The target was the UPF0125 protein A3F41_02330 from Pseudomonadota, or possibly one domain of it: MISVTVAYATRDKQVEIPVSIAKNATVALAIRRSGILALFPEIELATATVGIYGRRVVLDDALTTGDRVEIYRPLSVDPKRARVLRAGRTRAKTSPKPGDDHPTRVV

The starting binder was a nanobody of 117 residues: QWQLVESGGGLVQAGGSLRLSCTASGFTLSLYTVGWYRQTAGNEREWVAFINTQGNTLYADSVKGRFTISRDNAKNTVYLQMNSLKPEDTAVYYCAAHDEDDLRASWGQGTPVTVSS

The site comprised the target's strand from Val15 to Ser20 and a largely helical stretch that included Arg32 to Leu39. The binder's CDR2 lay against the strand and reached target Ser34, Gly35 and Leu39, the last also met by framework Trp47. CDR1 contacted target Gly35, and CDR3 engaged target Arg32, Arg33, Leu37 and Ala38.

All structures and binding effects described here were computed, and none was measured. Numbering is sequential along each chain and follows no antibody scheme. Each trial changed the reference, meaning the best binder up to that point, and a change was carried forward only where stated.

## Trial 1: p.Leu58Phe

In CDR2, p.Leu58Phe gave a far poorer predicted binder. Leucine had rested against target Val15 and Ile17, whereas the variant could not be placed reliably. The rigid ring may have been too bulky for this hydrophobic patch.

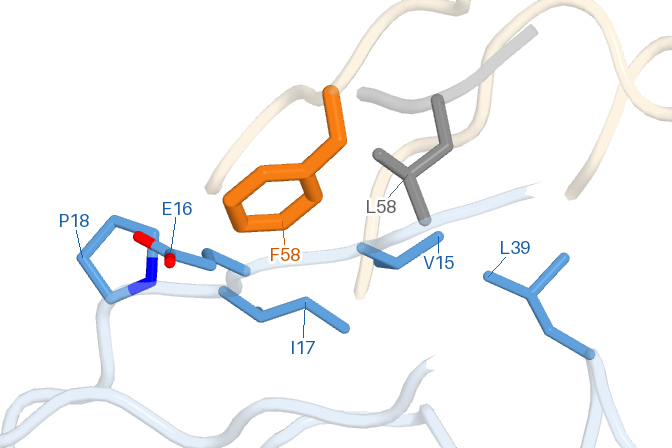
The change p.Leu58Phe (old side chain gray, new orange), with target Val15, Ile17 and Leu39 (blue). Here and below, any dashes link polar atoms that lie close in one sampled model; the text counts only contacts that most of the models share.

## Trial 2: p.Tyr59Gln

The neighbouring change p.Tyr59Gln left predicted binding about level. Tyrosine had only grazed target Lys13, and glutamine found no lasting partner, suggesting that this peripheral contact mattered little.

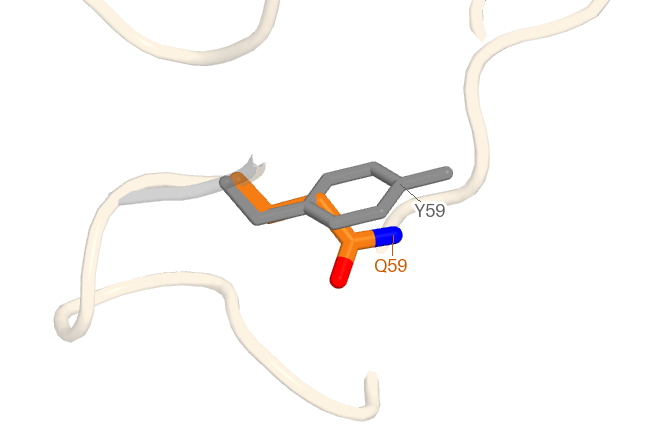
The change p.Tyr59Gln, with the old binder superimposed on the new pose.

## Trial 3: p.Leu103Gly

With p.Leu103Gly in CDR3, the design was more likely to bind, by the model, and became the reference. Leucine had pressed against target Leu37, while glycine merely brushed target Leu37, Ala38 and Arg86. Removing the side chain may have let the loop settle more comfortably.

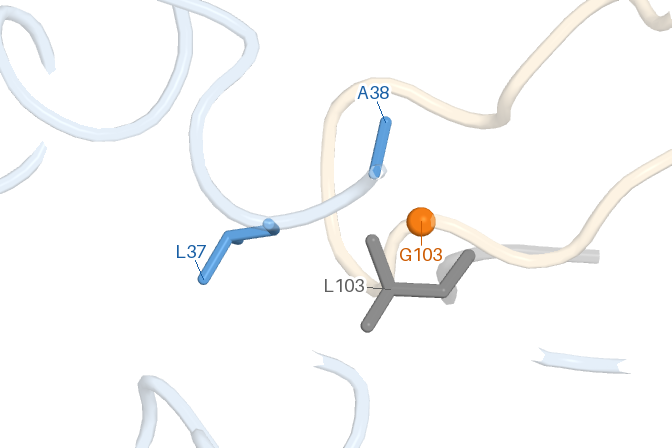
The change p.Leu103Gly near target Leu37 and Ala38, with the old binder overlaid on the new pose.

## Trial 4: p.Thr33Ile

The CDR1 change p.Thr33Ile produced a poorer predicted binder. Both residues contacted target Gly35, but the binder moved, and its Asn52, Gln54 and Glu100 lost their packing against target Ser34, Val19 and Arg32, respectively. The larger isoleucine perhaps acted as a wedge.

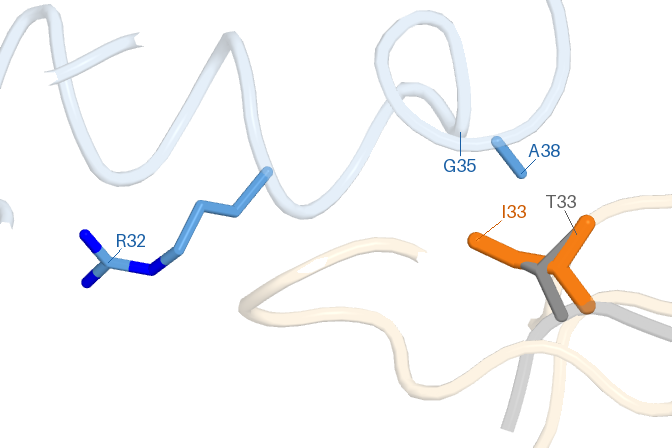
The change p.Thr33Ile beside target Arg32, Gly35 and Ala38.

## Trial 5: p.Asp101Phe

In CDR3, p.Asp101Phe yielded a better predicted binder and was carried forward. Aspartate had formed a salt bridge with target Arg32. Phenylalanine preserved the packing against that arginine and replaced the bridge with a backbone hydrogen bond. Charged groups are costly to withdraw from water, and the bridge may not have repaid that cost.

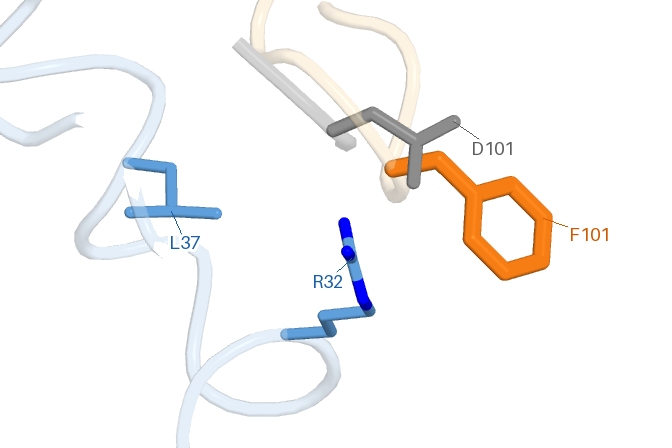
The change p.Asp101Phe beside target Arg32 and Leu37.

## Trial 6: p.Phe101Ser

Predicted binding was essentially unchanged by p.Phe101Ser. Serine lost the hydrogen bond and only skimmed target Arg32 and Leu37, while binder Trp2 gained contact with target Pro103. The ring thus seemed dispensable, pointing to removal of aspartate as the source of the earlier gain.

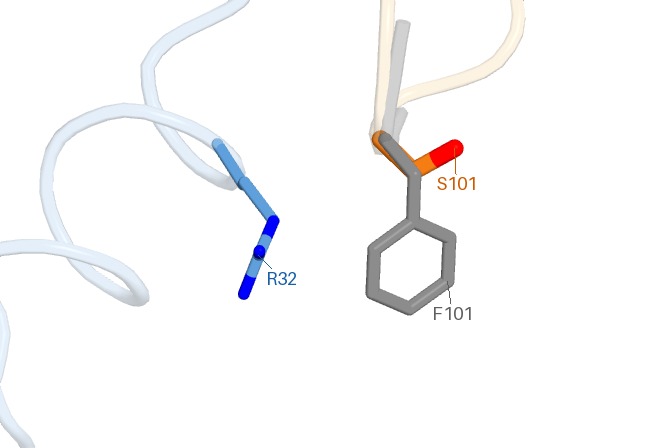
The change p.Phe101Ser near target Arg32, with the old binder overlaid on the new pose.

## Trial 7: p.Asn52Gln

By the model, p.Asn52Gln in CDR2 made the design far less likely to bind. Asparagine had lain against target Ser34 and hydrogen-bonded to its backbone, but no dependable arrangement emerged with glutamine. One extra methylene probably put the amide out of position.

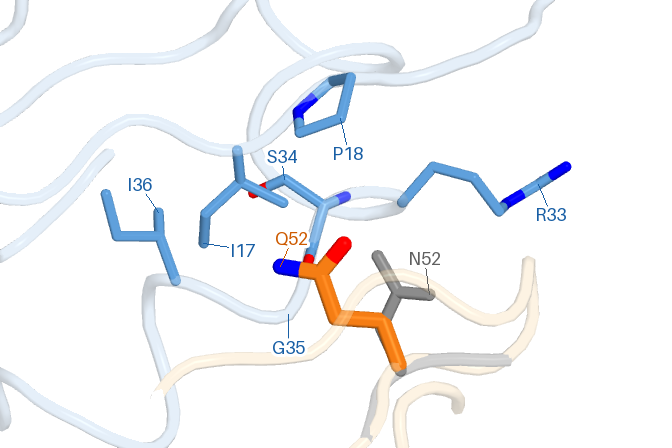
The p.Asn52Gln variant superimposed on the earlier pose, near target Arg33, Ser34 and Gly35.

## Trial 8: p.Gln54Arg

A much poorer predicted binder resulted from p.Gln54Arg in CDR2. Glutamine had hydrogen-bonded to the backbone of target Ser20 and packed against both Ser20 and Arg33. The variant's placement was uncertain, possibly because arginine disrupted that bond and brought positive charge near target Arg33.

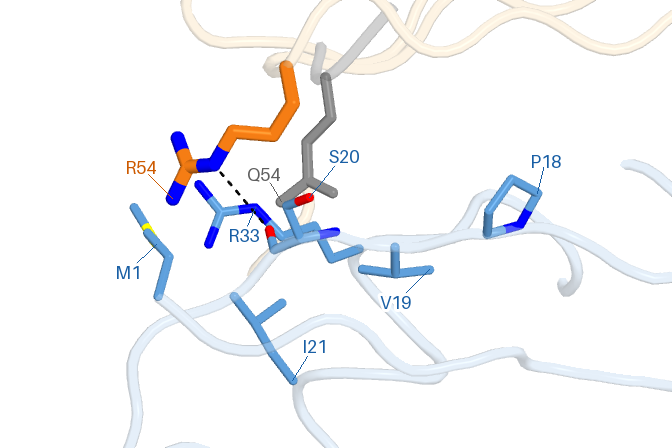
The change p.Gln54Arg beside target Val19, Ser20 and Arg33.

## Trial 9: p.Thr53Trp

Also in CDR2, p.Thr53Trp left the design much less likely to bind, by the model. Threonine had made only glancing contact with target Arg33, yet tryptophan gave no convincing complex. Its bulk may have disturbed the hydrogen-bonding binder residues on either side.

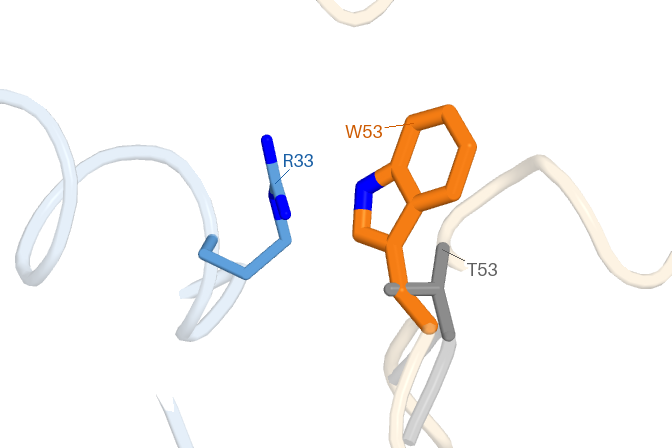
The p.Thr53Trp variant superimposed on the earlier pose, near target Arg33.

## Trial 10: p.Thr53Gln

At the same position, p.Thr53Gln gave a poorer predicted binder. Glutamine likewise grazed target Arg33, but binder Glu100 lost its packing there, while binder Tyr32 reached target Pro103. Compact threonine may have mattered mainly for positioning other residues.

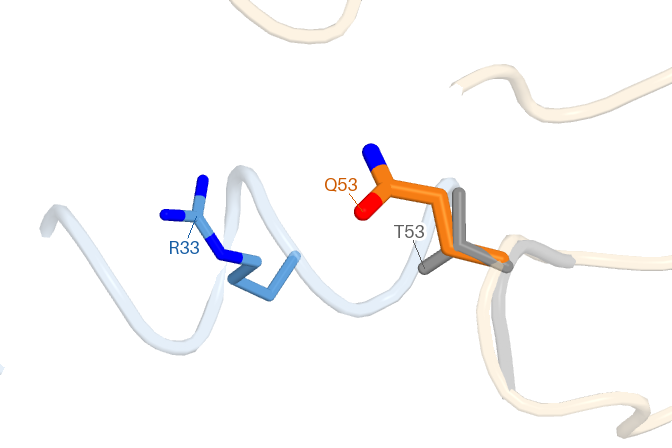
The change p.Thr53Gln near target Arg33, with the old binder overlaid on the new pose.

## Trial 11: p.Phe101Asn

The p.Phe101Asn variant was about as likely to bind as the reference, by the model. Like phenylalanine, asparagine lay against target Arg32 and hydrogen-bonded to it. Since asparagine resembles an uncharged aspartate, this suggested that charge had been the original liability.

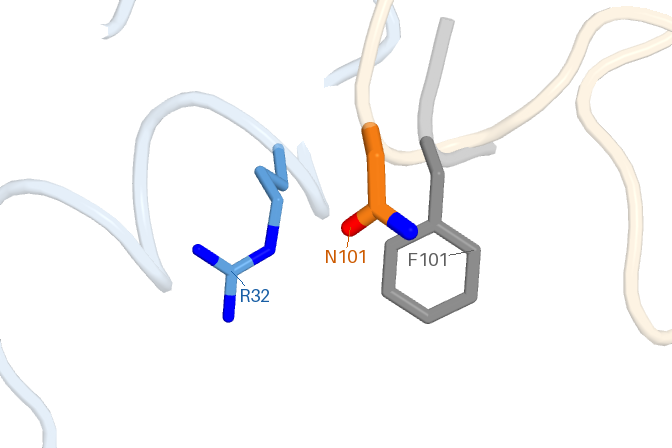
The change p.Phe101Asn beside target Arg32.

## Trial 12: p.Gln54Met

With p.Gln54Met, the model found binding less likely. Methionine contacted target Val19, Ser20 and Arg33 but lacked glutamine's hydrogen bond to the Ser20 backbone. Binder Asn56 also parted from target Pro18, and binder Phe101 lost its bond to target Arg32. Nonpolar packing apparently could not replace the polar anchor.

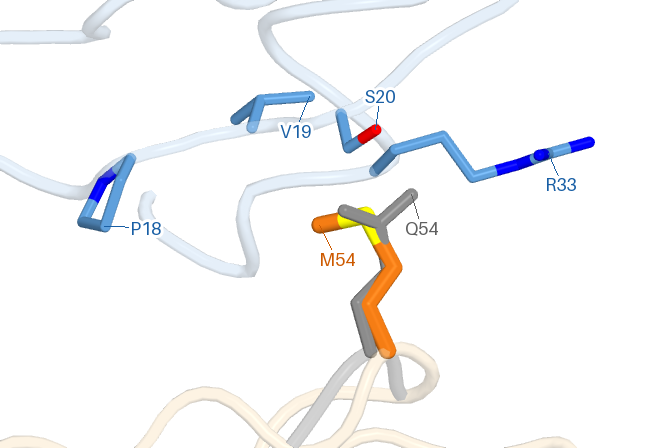
The change p.Gln54Met beside target Pro18, Val19, Ser20 and Arg33.

## Trial 13: p.Arg104Leu

The CDR3 change p.Arg104Leu gave a comparable predicted binder. Arginine's hydrogen bond to the backbone of target His102 gave way to leucine packing against target Arg89, Thr90 and Arg91, and binder Trp2 met target Ser95. These exchanges near the target's C-terminus either cancelled out or mattered little.

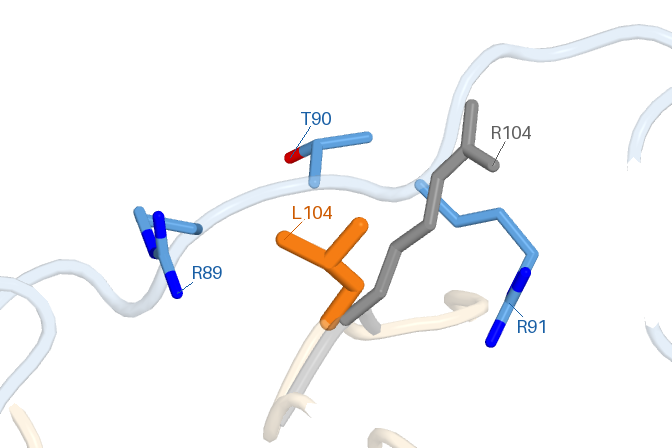
The change p.Arg104Leu near target Arg89, Thr90 and Arg91, with the old binder overlaid on the new pose.

## Trial 14: p.Phe101Val

Little difference in predicted binding followed p.Phe101Val. Valine kept the backbone hydrogen bond to target Arg32 without phenylalanine's packing, again implying that various uncharged side chains could serve here.

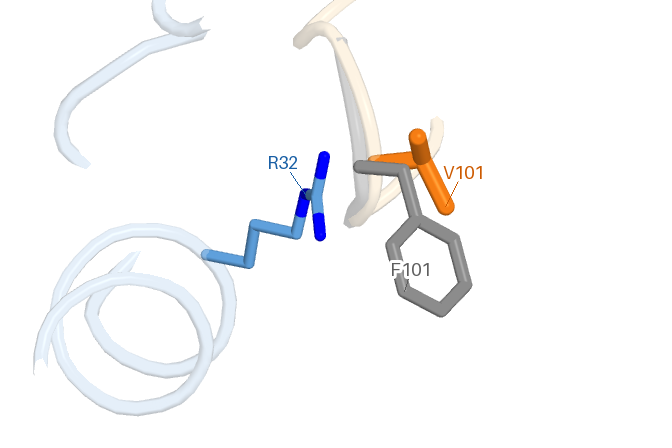
The change p.Phe101Val near target Arg32, with the old binder overlaid on the new pose.

## Trial 15: p.Asn52Tyr

The p.Asn52Tyr variant was a far poorer predicted binder. Without the asparagine that had bonded to the backbone of target Ser34, no reliable binding mode appeared. Tyrosine, like glutamine, was probably too long for this close approach.

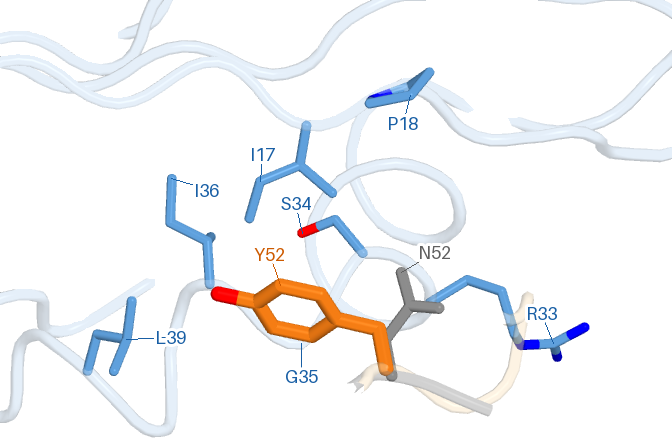
The p.Asn52Tyr variant superimposed on the earlier pose, near target Ile17, Ser34 and Gly35.

## Trial 16: p.Leu58Ser

Binding became far less likely, by the model, with p.Leu58Ser. The complex was poorly defined, presumably because small, polar serine could not cover target Val15 and Ile17 as leucine had. Together with the phenylalanine result, this suggested a need for both hydrophobicity and a matching shape.

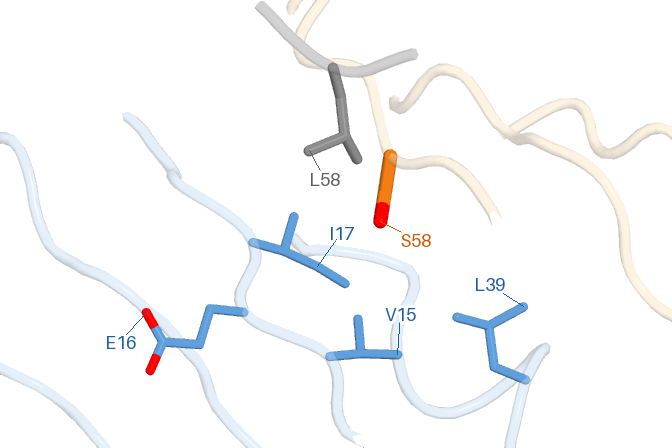
The change p.Leu58Ser beside target Val15, Ile17 and Leu39.

## Trial 17: p.Asn56Phe

In CDR2, p.Asn56Phe produced a far better predicted binder, which became the reference. Asparagine had rested on target Pro18 alone, whereas phenylalanine covered target Ile17 as well. The ring plausibly buried more of the nonpolar strand, extending the cluster that binder Phe50 and Leu58 formed around that isoleucine.

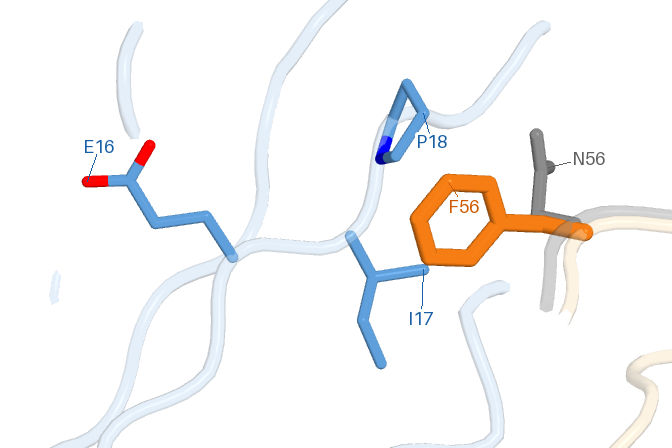
The change p.Asn56Phe beside target Glu16, Ile17 and Pro18.

## Trial 18: p.Ser106Gly

At the end of CDR3, p.Ser106Gly had no appreciable effect on predicted binding. Neither residue held a persistent contact with the target, consistent with a position outside the interface.

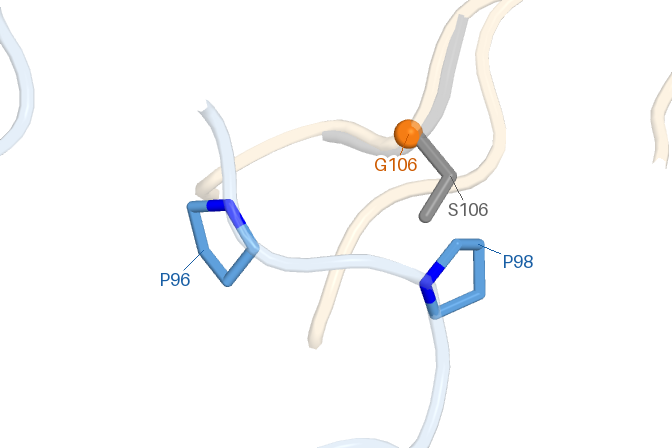
The change p.Ser106Gly with target Pro96 and Pro98, the old binder overlaid on the new pose.

## Trial 19: p.Gly103Met

The change p.Gly103Met made the design less likely to bind, by the model. Methionine restored packing against target Leu37, which glycine had only brushed, and binder Glu100 gained a backbone hydrogen bond to target Arg32. These added contacts did not explain the decline, although it matched the earlier preference for glycine over leucine.

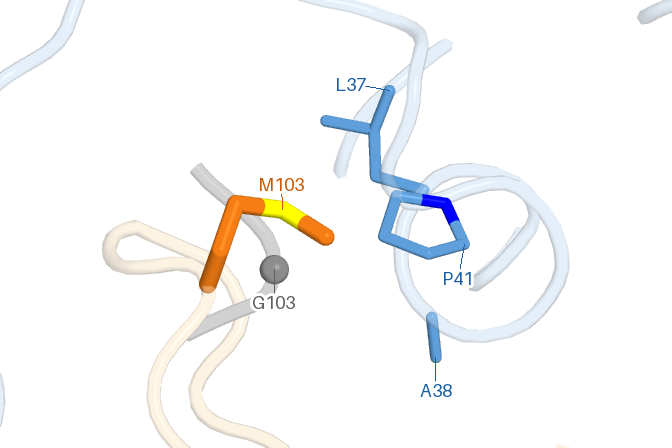
The change p.Gly103Met beside target Leu37, Ala38 and Pro41.

## The resulting design and the target's preferences

The best design combined p.Asn56Phe/p.Asp101Phe/p.Leu103Gly and was a far better predicted binder than the starting nanobody, with a confidently modelled interface.

Its sequence was: QWQLVESGGGLVQAGGSLRLSCTASGFTLSLYTVGWYRQTAGNEREWVAFINTQGFTLYADSVKGRFTISRDNAKNTVYLQMNSLKPEDTAVYYCAAHDEFDGRASWGQGTPVTVSS

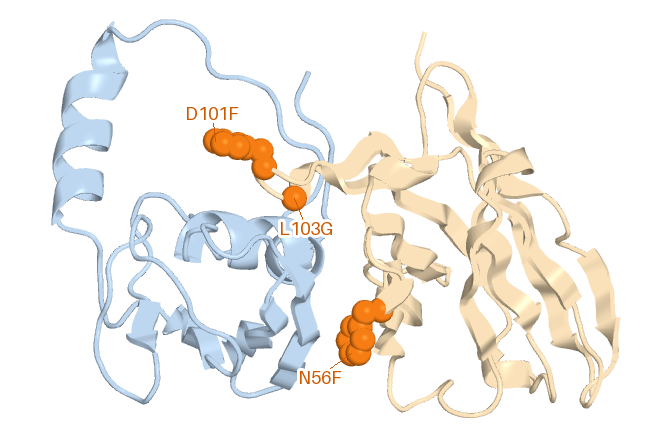
The whole final complex, with the target pale blue, the binder pale orange and side chains differing from the start as orange spheres.

The predictions favored a hydrophobic binder surface, formed by Trp47, Phe50, Phe56 and Leu58, over target Val15, Ile17, Pro18 and Leu39. An aromatic ring suited position 56, whereas position 58 preferred a medium-sized aliphatic side chain. Alongside, they favored the amides of binder Asn52 and Gln54, which bonded to the target backbone at Ser34 and Ser20, respectively.

In CDR3, the predictions favored an uncharged residue at 101 and glycine at 103. Binder His98 met target Ala38, and binder Glu100 formed a salt bridge with target Arg33, although these two positions, like 47 and 50, were never varied. The predictions argued against enlarging binder Thr33, Asn52, Thr53 or Gly103, exchanging Gln54 for a cationic or nonpolar residue, and placing either a ring or a small polar side chain at 58.